# A nanobody against a bacterial DUF2249 domain-containing protein

Target, a DUF2249 domain-containing protein: MGVRADRPAALTSVTPRHLTLDVRGMEPPEPLERVLETIGDFRPGDTLRLVIDCEPRPLFRILAQNGYAWRVDPGTSSRFEITIGVRDDAGEPQR

Starting nanobody: EVQLVESGGGVVQPGGSLRLSCVASRIRYRLFPVAWYRQTPGNQRDWLATIPLARAPKYADSVKGRFTVSRDNAKNTVYLQMNSLRPEDTALYYCRDEVFDYWGQGTLVTVSS

Folding the sequences together gives this model.
């Protein structure tokens, strides 16, 4: 009866997703809708690189309220690239 | 048109339970950041609970321990489980999308002996 040992049931091996969404040329509110559709099922480790030419201030408030973190960088071909992921302490406050 | 739809309201005796549902009519829209409110005649809508996208739910003190909010992402449905119901819980119950400010039409809950 030669079968390889299975992985422990308490551990899962899920590869993080690293997605890109370019919303340039979209009319409001579509960029916000597309971001929310994309990140809504994110697990810790998943990221979205958002390519955008306008600073999306309403998005930041929504992200903070919903347990996400982000970093704004200058884009290579856009004015901004924003990296979005699940915040480390989404369930509880930490210092 | 896109609209949130509440269901599950009804008449129940004190101490009973009900589960309310909130669902969107369109597949593209996801109901992740949803809040529940209730309204009695002559009063403002009272916030009860919020379920964010990636954070634990939050509850008003008046319902903490009795009400539980949850979601099923595969069905785009948010639930409000209401236990240990009291006559003062009699109200019209609404769900609200906290991002785009969409409201449902409400579902009536009546708690009476």
């Amino acid at each position: 009866m030669g079968v390889r040992a299975d992985r422990p049931a308490a551990l899962t091996s899920v590869t993080p997703r690293h997605l890109t969404l370019d919303v340039r040329g979209m009319e409001p509110p579509e960029p916000l809708e597309r971001v929310l559709e994309t990140i809504g099922d994110f697990r810790p480790g998943d990221t979205l690189r958002l390519v955008i030419d306008c600073e999306p201030r309403p998005l930041f408030r929504i992200l903070a309220q919903n347990g996400y973190a982000w970093r704004v960088d200058p884009g290579t071909s856009s004015r901004f690239e924003i990296t979005i992921g699940v915040r480390d302490d989404a369930g509880e406050p930490q210092r | 048109e896109v609209q949130l739809v509440e269901s599950g309201g009804g008449v129940v005796q004190p101490g009973g339970s009900l589960r309310l549902s909130c669902v969107a009519s369109r597949i593209r829209y996801r109901l992740f950041p949803v809040a529940w409110y209730r309204q009695t005649p002559g009063n403002q809508r009272d916030w009860l609970a919020t379920i964010p996208l990636a954070r634990a739910p939050k509850y008003a003190d008046s319902v903490k321990g009795r009400f539980t909010v949850s979601r099923d992402n595969a069905k785009n449905t948010v639930y409000l489980q209401m236990n240990s119901l009291r006559p003062e819980d009699t109200a019209l119950y609404y769900c609200r999308d906290e991002v785009f400010d969409y409201w449902g039409q409400g579902t009536l809950v009546t708690v009476s002996s």

All structures and outcomes here were computed, not measured.

## CDR1 and CDR2 around target Asn66

The first variant carried A54L (numbering is sequential along each chain). Binder Ala54 shared a backbone hydrogen bond with target Asn66 and touched Gly67 and Tyr68. The modelled interface was less stable after the edit. No reliable pose emerged to explain why, and the start remained the parent sequence.

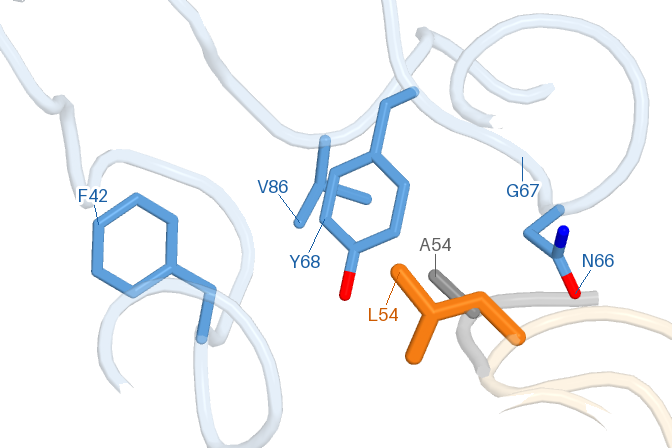
A54L near target Asn66, Tyr68 and Val86, with the old side chain gray, the new one orange and target residues blue. Dashes in these pictures mark polar contacts in a single prediction; the description keeps to bonds found in a majority of the models.

F32H replaced a binder ring resting against target Gly40. Predicted affinity fell sharply, and the edit was dropped. The pose was uncertain, but histidine may be too polar for this spot.

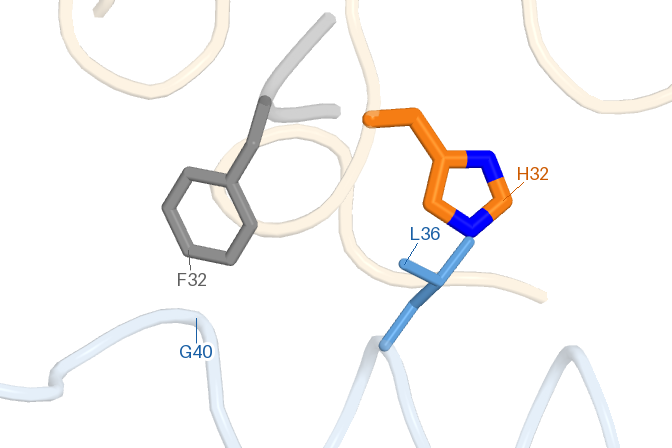
F32H beside target Leu36 and Gly40.

Next, P33Q accompanied A54L. Binder Pro33 touched target Asn66, beside Ala54's contacts. This variant was predicted to bind far better and became the parent sequence. Gln33 made a backbone hydrogen bond to Asn66, Leu54 reached target Tyr68, Val86 and Gly91, and binder Phe32 gained Ile39, Asn66 and Tyr68. Since A54L alone had hurt, P33Q evidently made the difference, perhaps by supplying the backbone NH that proline lacks.

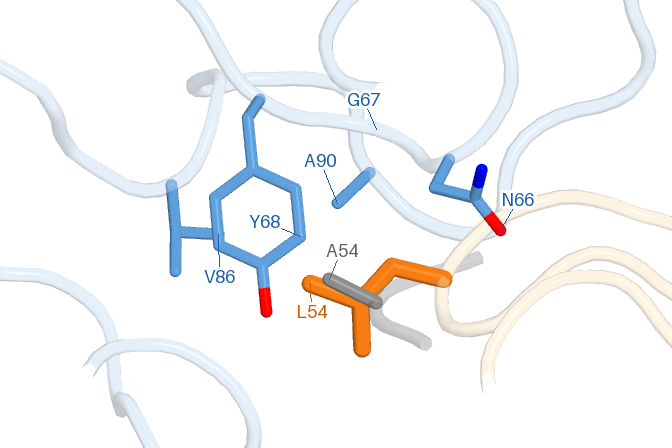
A54L near target Asn66, Tyr68, Val86 and Ala90.

R30K changed a binder arginine lying against target Gly40. The computed interaction was essentially undisturbed, and the parent sequence stayed. Lysine kept the contact and the positive charge, which likely made the two interchangeable.

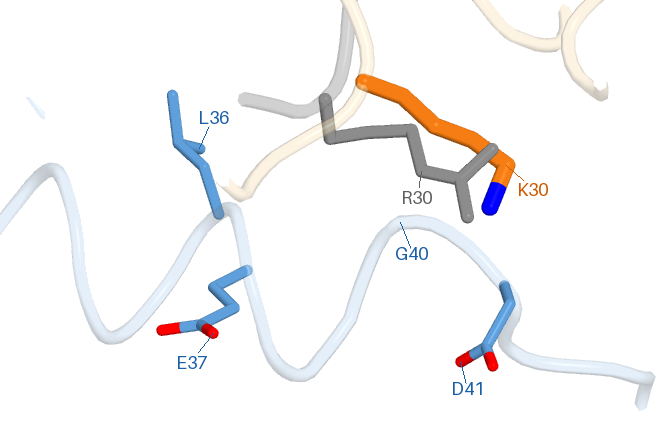
R30K near target Glu37, Gly40 and Asp41.

Q33F, L53P and R55G came together. Binder Gln33 and Leu53 made backbone hydrogen bonds to target Asn66, and Arg55 bonded to the backbone of Ala64. The predicted grip loosened greatly, and the variant was discarded. Without a dependable pose, proline's missing NH and the loss of arginine's side chain were only suspects.

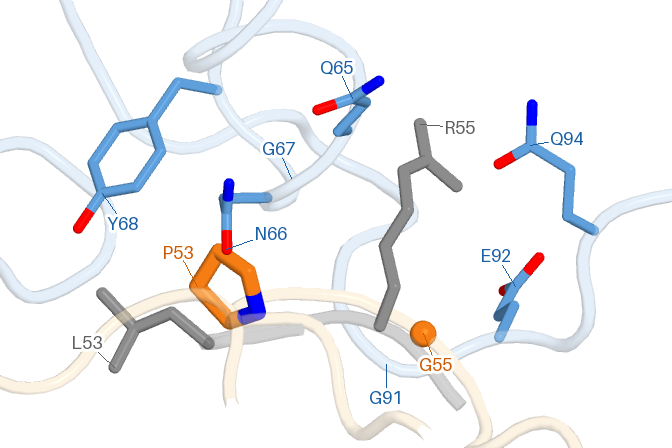
R55G and L53P, overlaid on the earlier pose, near target Gln65, Asn66 and Tyr68.

F32L, L54A and Y102L followed. Binder Phe32 now touched target Leu36, Ile39, Gly40, Asn66 and Tyr68; Leu54 touched Tyr68 and Val86; Tyr102 had no lasting contact. The variant lost much predicted affinity and was set aside. Its pose was unresolved, though shrinking two hydrophobic side chains could have left gaps.

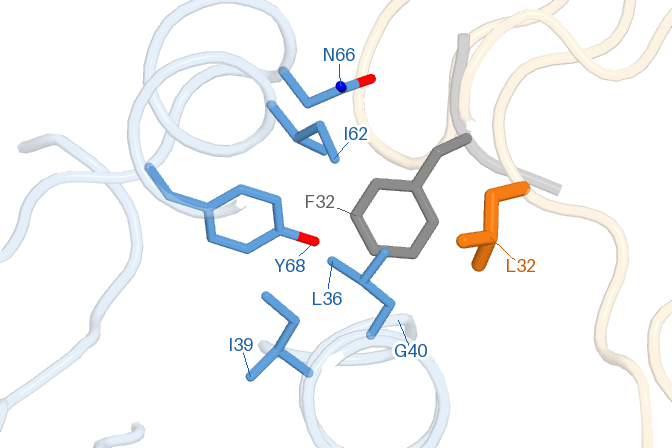
F32L among target Leu36, Ile39, Ile62 and Tyr68.

R26K and P52L changed binder Arg26, which grazed target Glu33, and Pro52, which sat against Asn66. The modelled interface was less stable, so neither was kept. Leu52 still touched Asn66, but Phe32 lost Gly40 and Gln33 traded its backbone bond to Asn66 for another hydrogen bond. Proline may have helped hold the loops in place, although the edits were not separated.

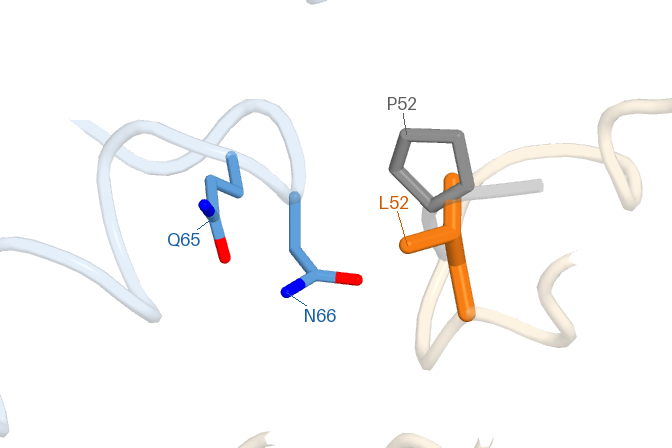
P52L beside target Gln65 and Asn66.

## The target surface from Glu33 to Gly40

R26A was paired with R30K, at the binder arginines near target Glu33 and Gly40, respectively. Predicted affinity rose, and both edits entered the parent sequence. Lys30 retained Gly40, while Ala26 made no stable contact. R30K alone had been neutral, which pointed to R26A, but the contacts did not explain the gain.

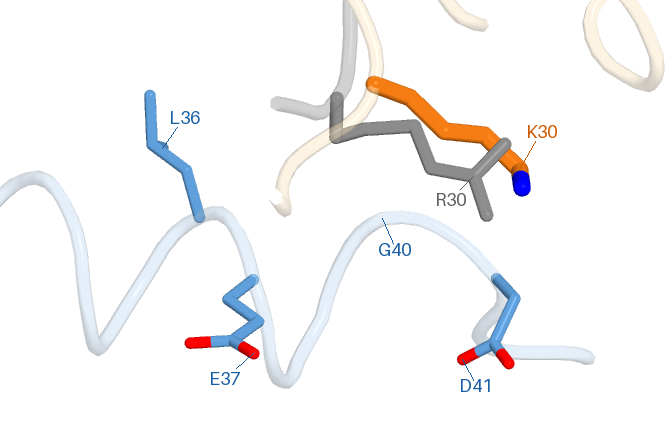
R30K near target Leu36, Glu37 and Gly40.

Y29I and F32M removed two binder rings: Tyr29, against target Glu33, Leu36 and Glu37, and Phe32, between Leu36 and Tyr68. The variant was predicted to bind far less readily and was rejected. No trustworthy pose was found; aliphatic side chains may have covered this helix less well.

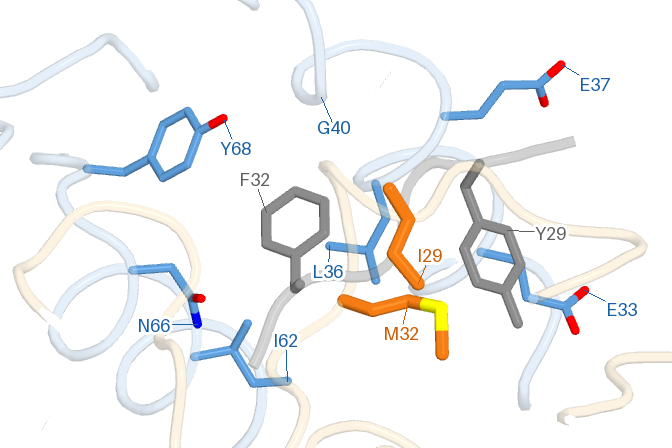
F32M and Y29I, overlaid on the earlier pose, near target Glu33, Leu36 and Tyr68.

Another variant combined F32W, L54W and R55S. Binder Phe32 and Leu54 both touched target Tyr68, while Arg55 contacted Ala64, Gly67 and Gln94. The computed interaction was badly undermined, and nothing was carried forward. The pose was uncertain, but two tryptophans might have crowded Tyr68.

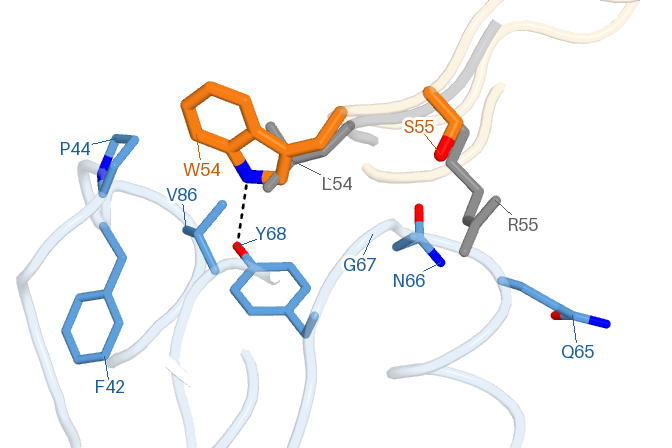
L54W and R55S near target Asn66, Tyr68 and Val86.

F32W was then tried alone, enlarging the binder ring between target Leu36 and Tyr68. The predicted grip loosened greatly, and Phe32 stayed. Trp32 kept the old contacts and added target Ile62, but binder Tyr29 lost Glu33, Leu36 and Glu37. The larger ring probably shifted CDR1, so extra contact at one residue did not mean a better overall fit.

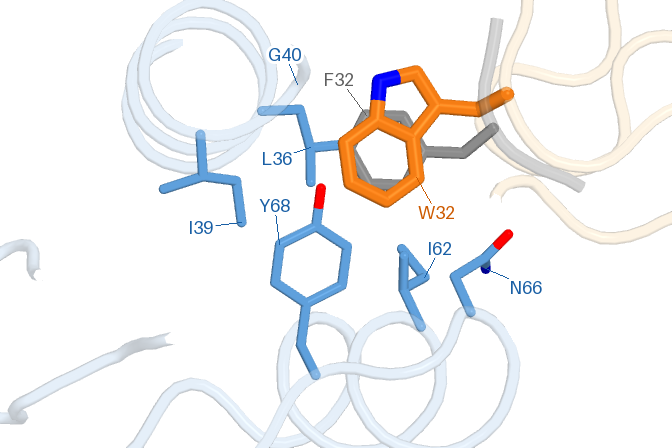
F32W among target Leu36, Ile39, Ile62 and Tyr68.

L54Y and V99F put rings in place of binder Leu54, against target Tyr68 and Val86, and Val99, against Ile62. Much predicted affinity was lost, and both were dropped. With no convincing pose, crowding at either site remained a guess.

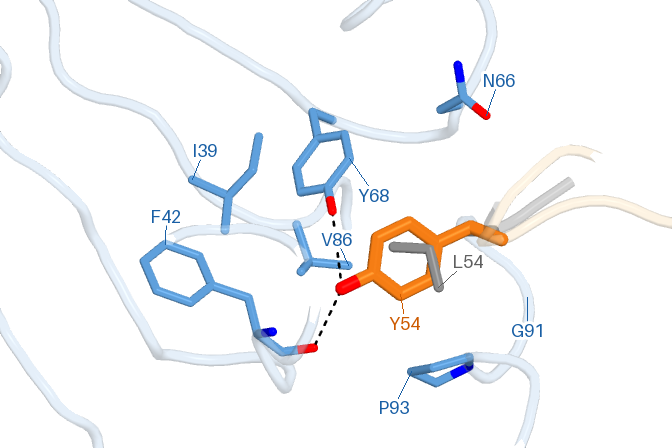
L54Y near target Phe42, Tyr68 and Val86.

K30H and F32L changed binder Lys30, on target Gly40, and Phe32, between Leu36 and Tyr68. The modelled interface was far less stable, leaving the parent sequence unchanged. His30 kept Gly40, but Leu32 reached only Leu36 and Asn66. Leucine seemed too small to span the patch, though K30H may have contributed.

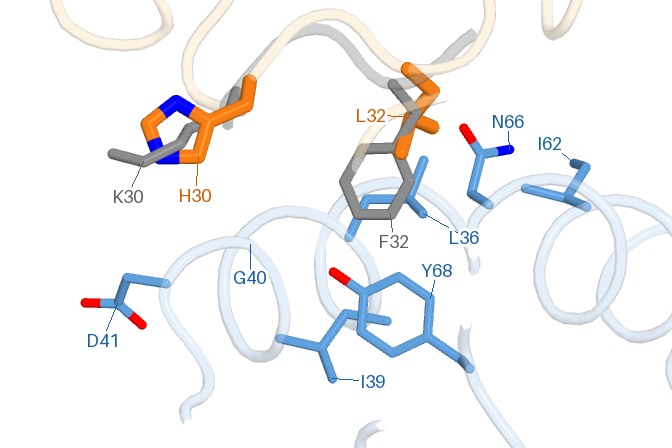
F32L and K30H near target Leu36, Gly40 and Asp41.

## CDR2 between target Gly40 and Val86

L53R, L54A and V99T came as a set. Binder Leu53 touched target Gly40, Asn66 and Tyr68, Leu54 touched Tyr68 and Val86, and Val99 touched Ile62. Predicted affinity rose, making this the parent sequence. Arg53 and Lys30 gained hydrogen bonds to the backbones of target Gly40 and Glu37, respectively. Ala54 kept only its bond to Asn66, Thr99 grazed Leu36 and Ile62, and Tyr29 lost its contacts. The new bonds may have outweighed those losses, but no edit could be credited alone.

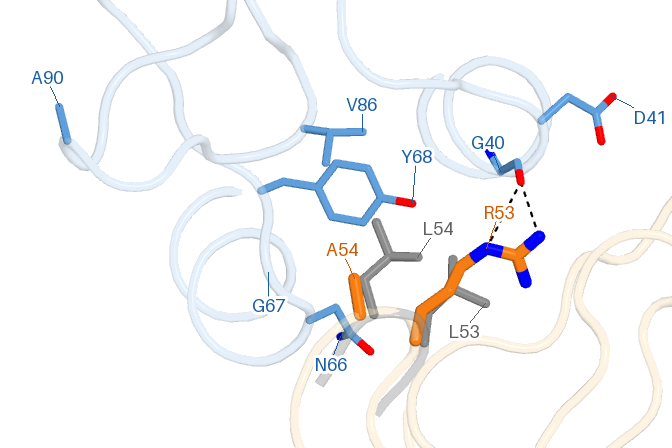
L53R and L54A near target Gly40, Asn66 and Tyr68.

R53Y and F100Y changed binder Arg53, bonded to target Gly40 and Asn66, and Phe100, against Leu32 and Glu33. The variant was predicted to bind far less readily and was discarded. Its pose was unreliable; losing arginine's reach or placing a hydroxyl near Leu32 could have been responsible.

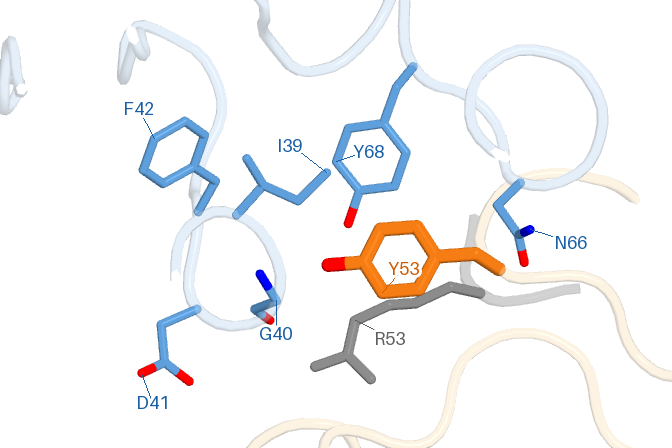
R53Y, overlaid on the earlier pose, near target Gly40, Asp41 and Asn66.

A54L was tried again, where binder Ala54 held only its backbone bond to target Asn66. The computed interaction was reinforced, and the edit joined the parent sequence. Leu54 kept that bond and regained Tyr68 and Val86, probably burying hydrophobic surface. The same edit had hurt the starting design, so its value apparently depended on other positions, such as binder Gln33.

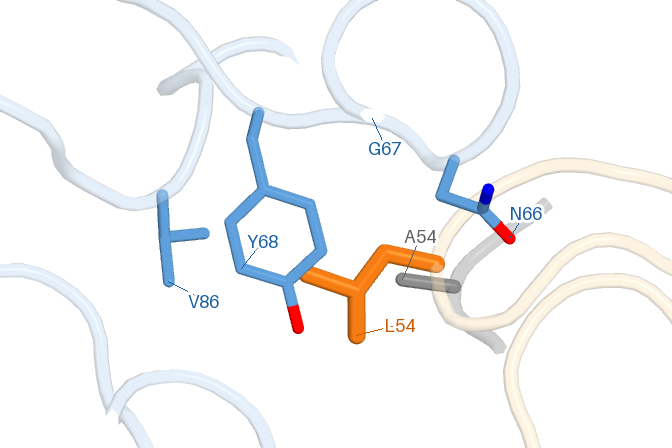
A54L beside target Asn66, Tyr68 and Val86.

R53D reversed the charge of the binder residue bonded to the backbones or side chains of target Gly40 and Asn66. The predicted grip loosened, and Arg53 stayed. Asp53 kept the Asn66 bond and added one to Tyr68, but lost Gly40, as did binder Phe32. Aspartate cannot donate a side-chain hydrogen bond to a backbone carbonyl, and nearby target Asp41 may have repelled it.

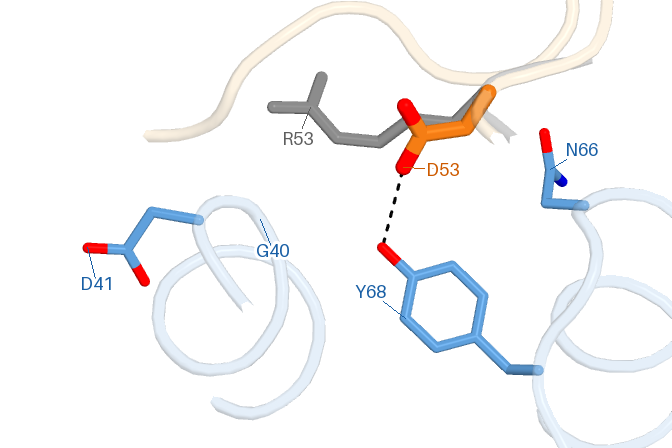
R53D near target Gly40, Asp41, Asn66 and Tyr68.

## The whole interface

The best design carried R26A, R30K, P33Q, L53R, A54L and V99T. It had a confidently modelled interface and was predicted to bind far better than the start.

Its sequence: EVQLVESGGGVVQPGGSLRLSCVASAIRYKLFQVAWYRQTPGNQRDWLATIPRLRAPKYADSVKGRFTVSRDNAKNTVYLQMNSLRPEDTALYYCRDETFDYWGQGTLVTVSS

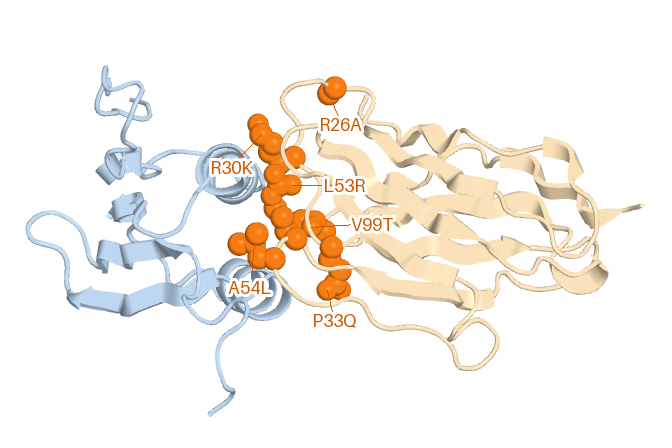
The final complex, with the target pale blue, the binder pale orange and side chains that differ from the start as orange spheres.

The predictions favored a binder organized around target Asn66, with backbone hydrogen bonds from binder positions 33, 53 and 54. Position 32 needed phenylalanine to span target Leu36, Ile39, Gly40 and Tyr68. Glutamine suited position 33, and with it present, leucine at 54 covered target Tyr68 and Val86. Position 53 favored arginine, a long donor able to reach the Gly40 backbone. Binder Arg28, Lys30, Pro52, Arg55 and Phe100 completed the interface, with weaker evidence for their individual importance.

The predictions argued against histidine or tryptophan at 32 and aspartate at 53. Aliphatic residues at 32, proline or tyrosine at 53 and large rings at 54 also looked unfavorable, though each was tried only alongside other edits.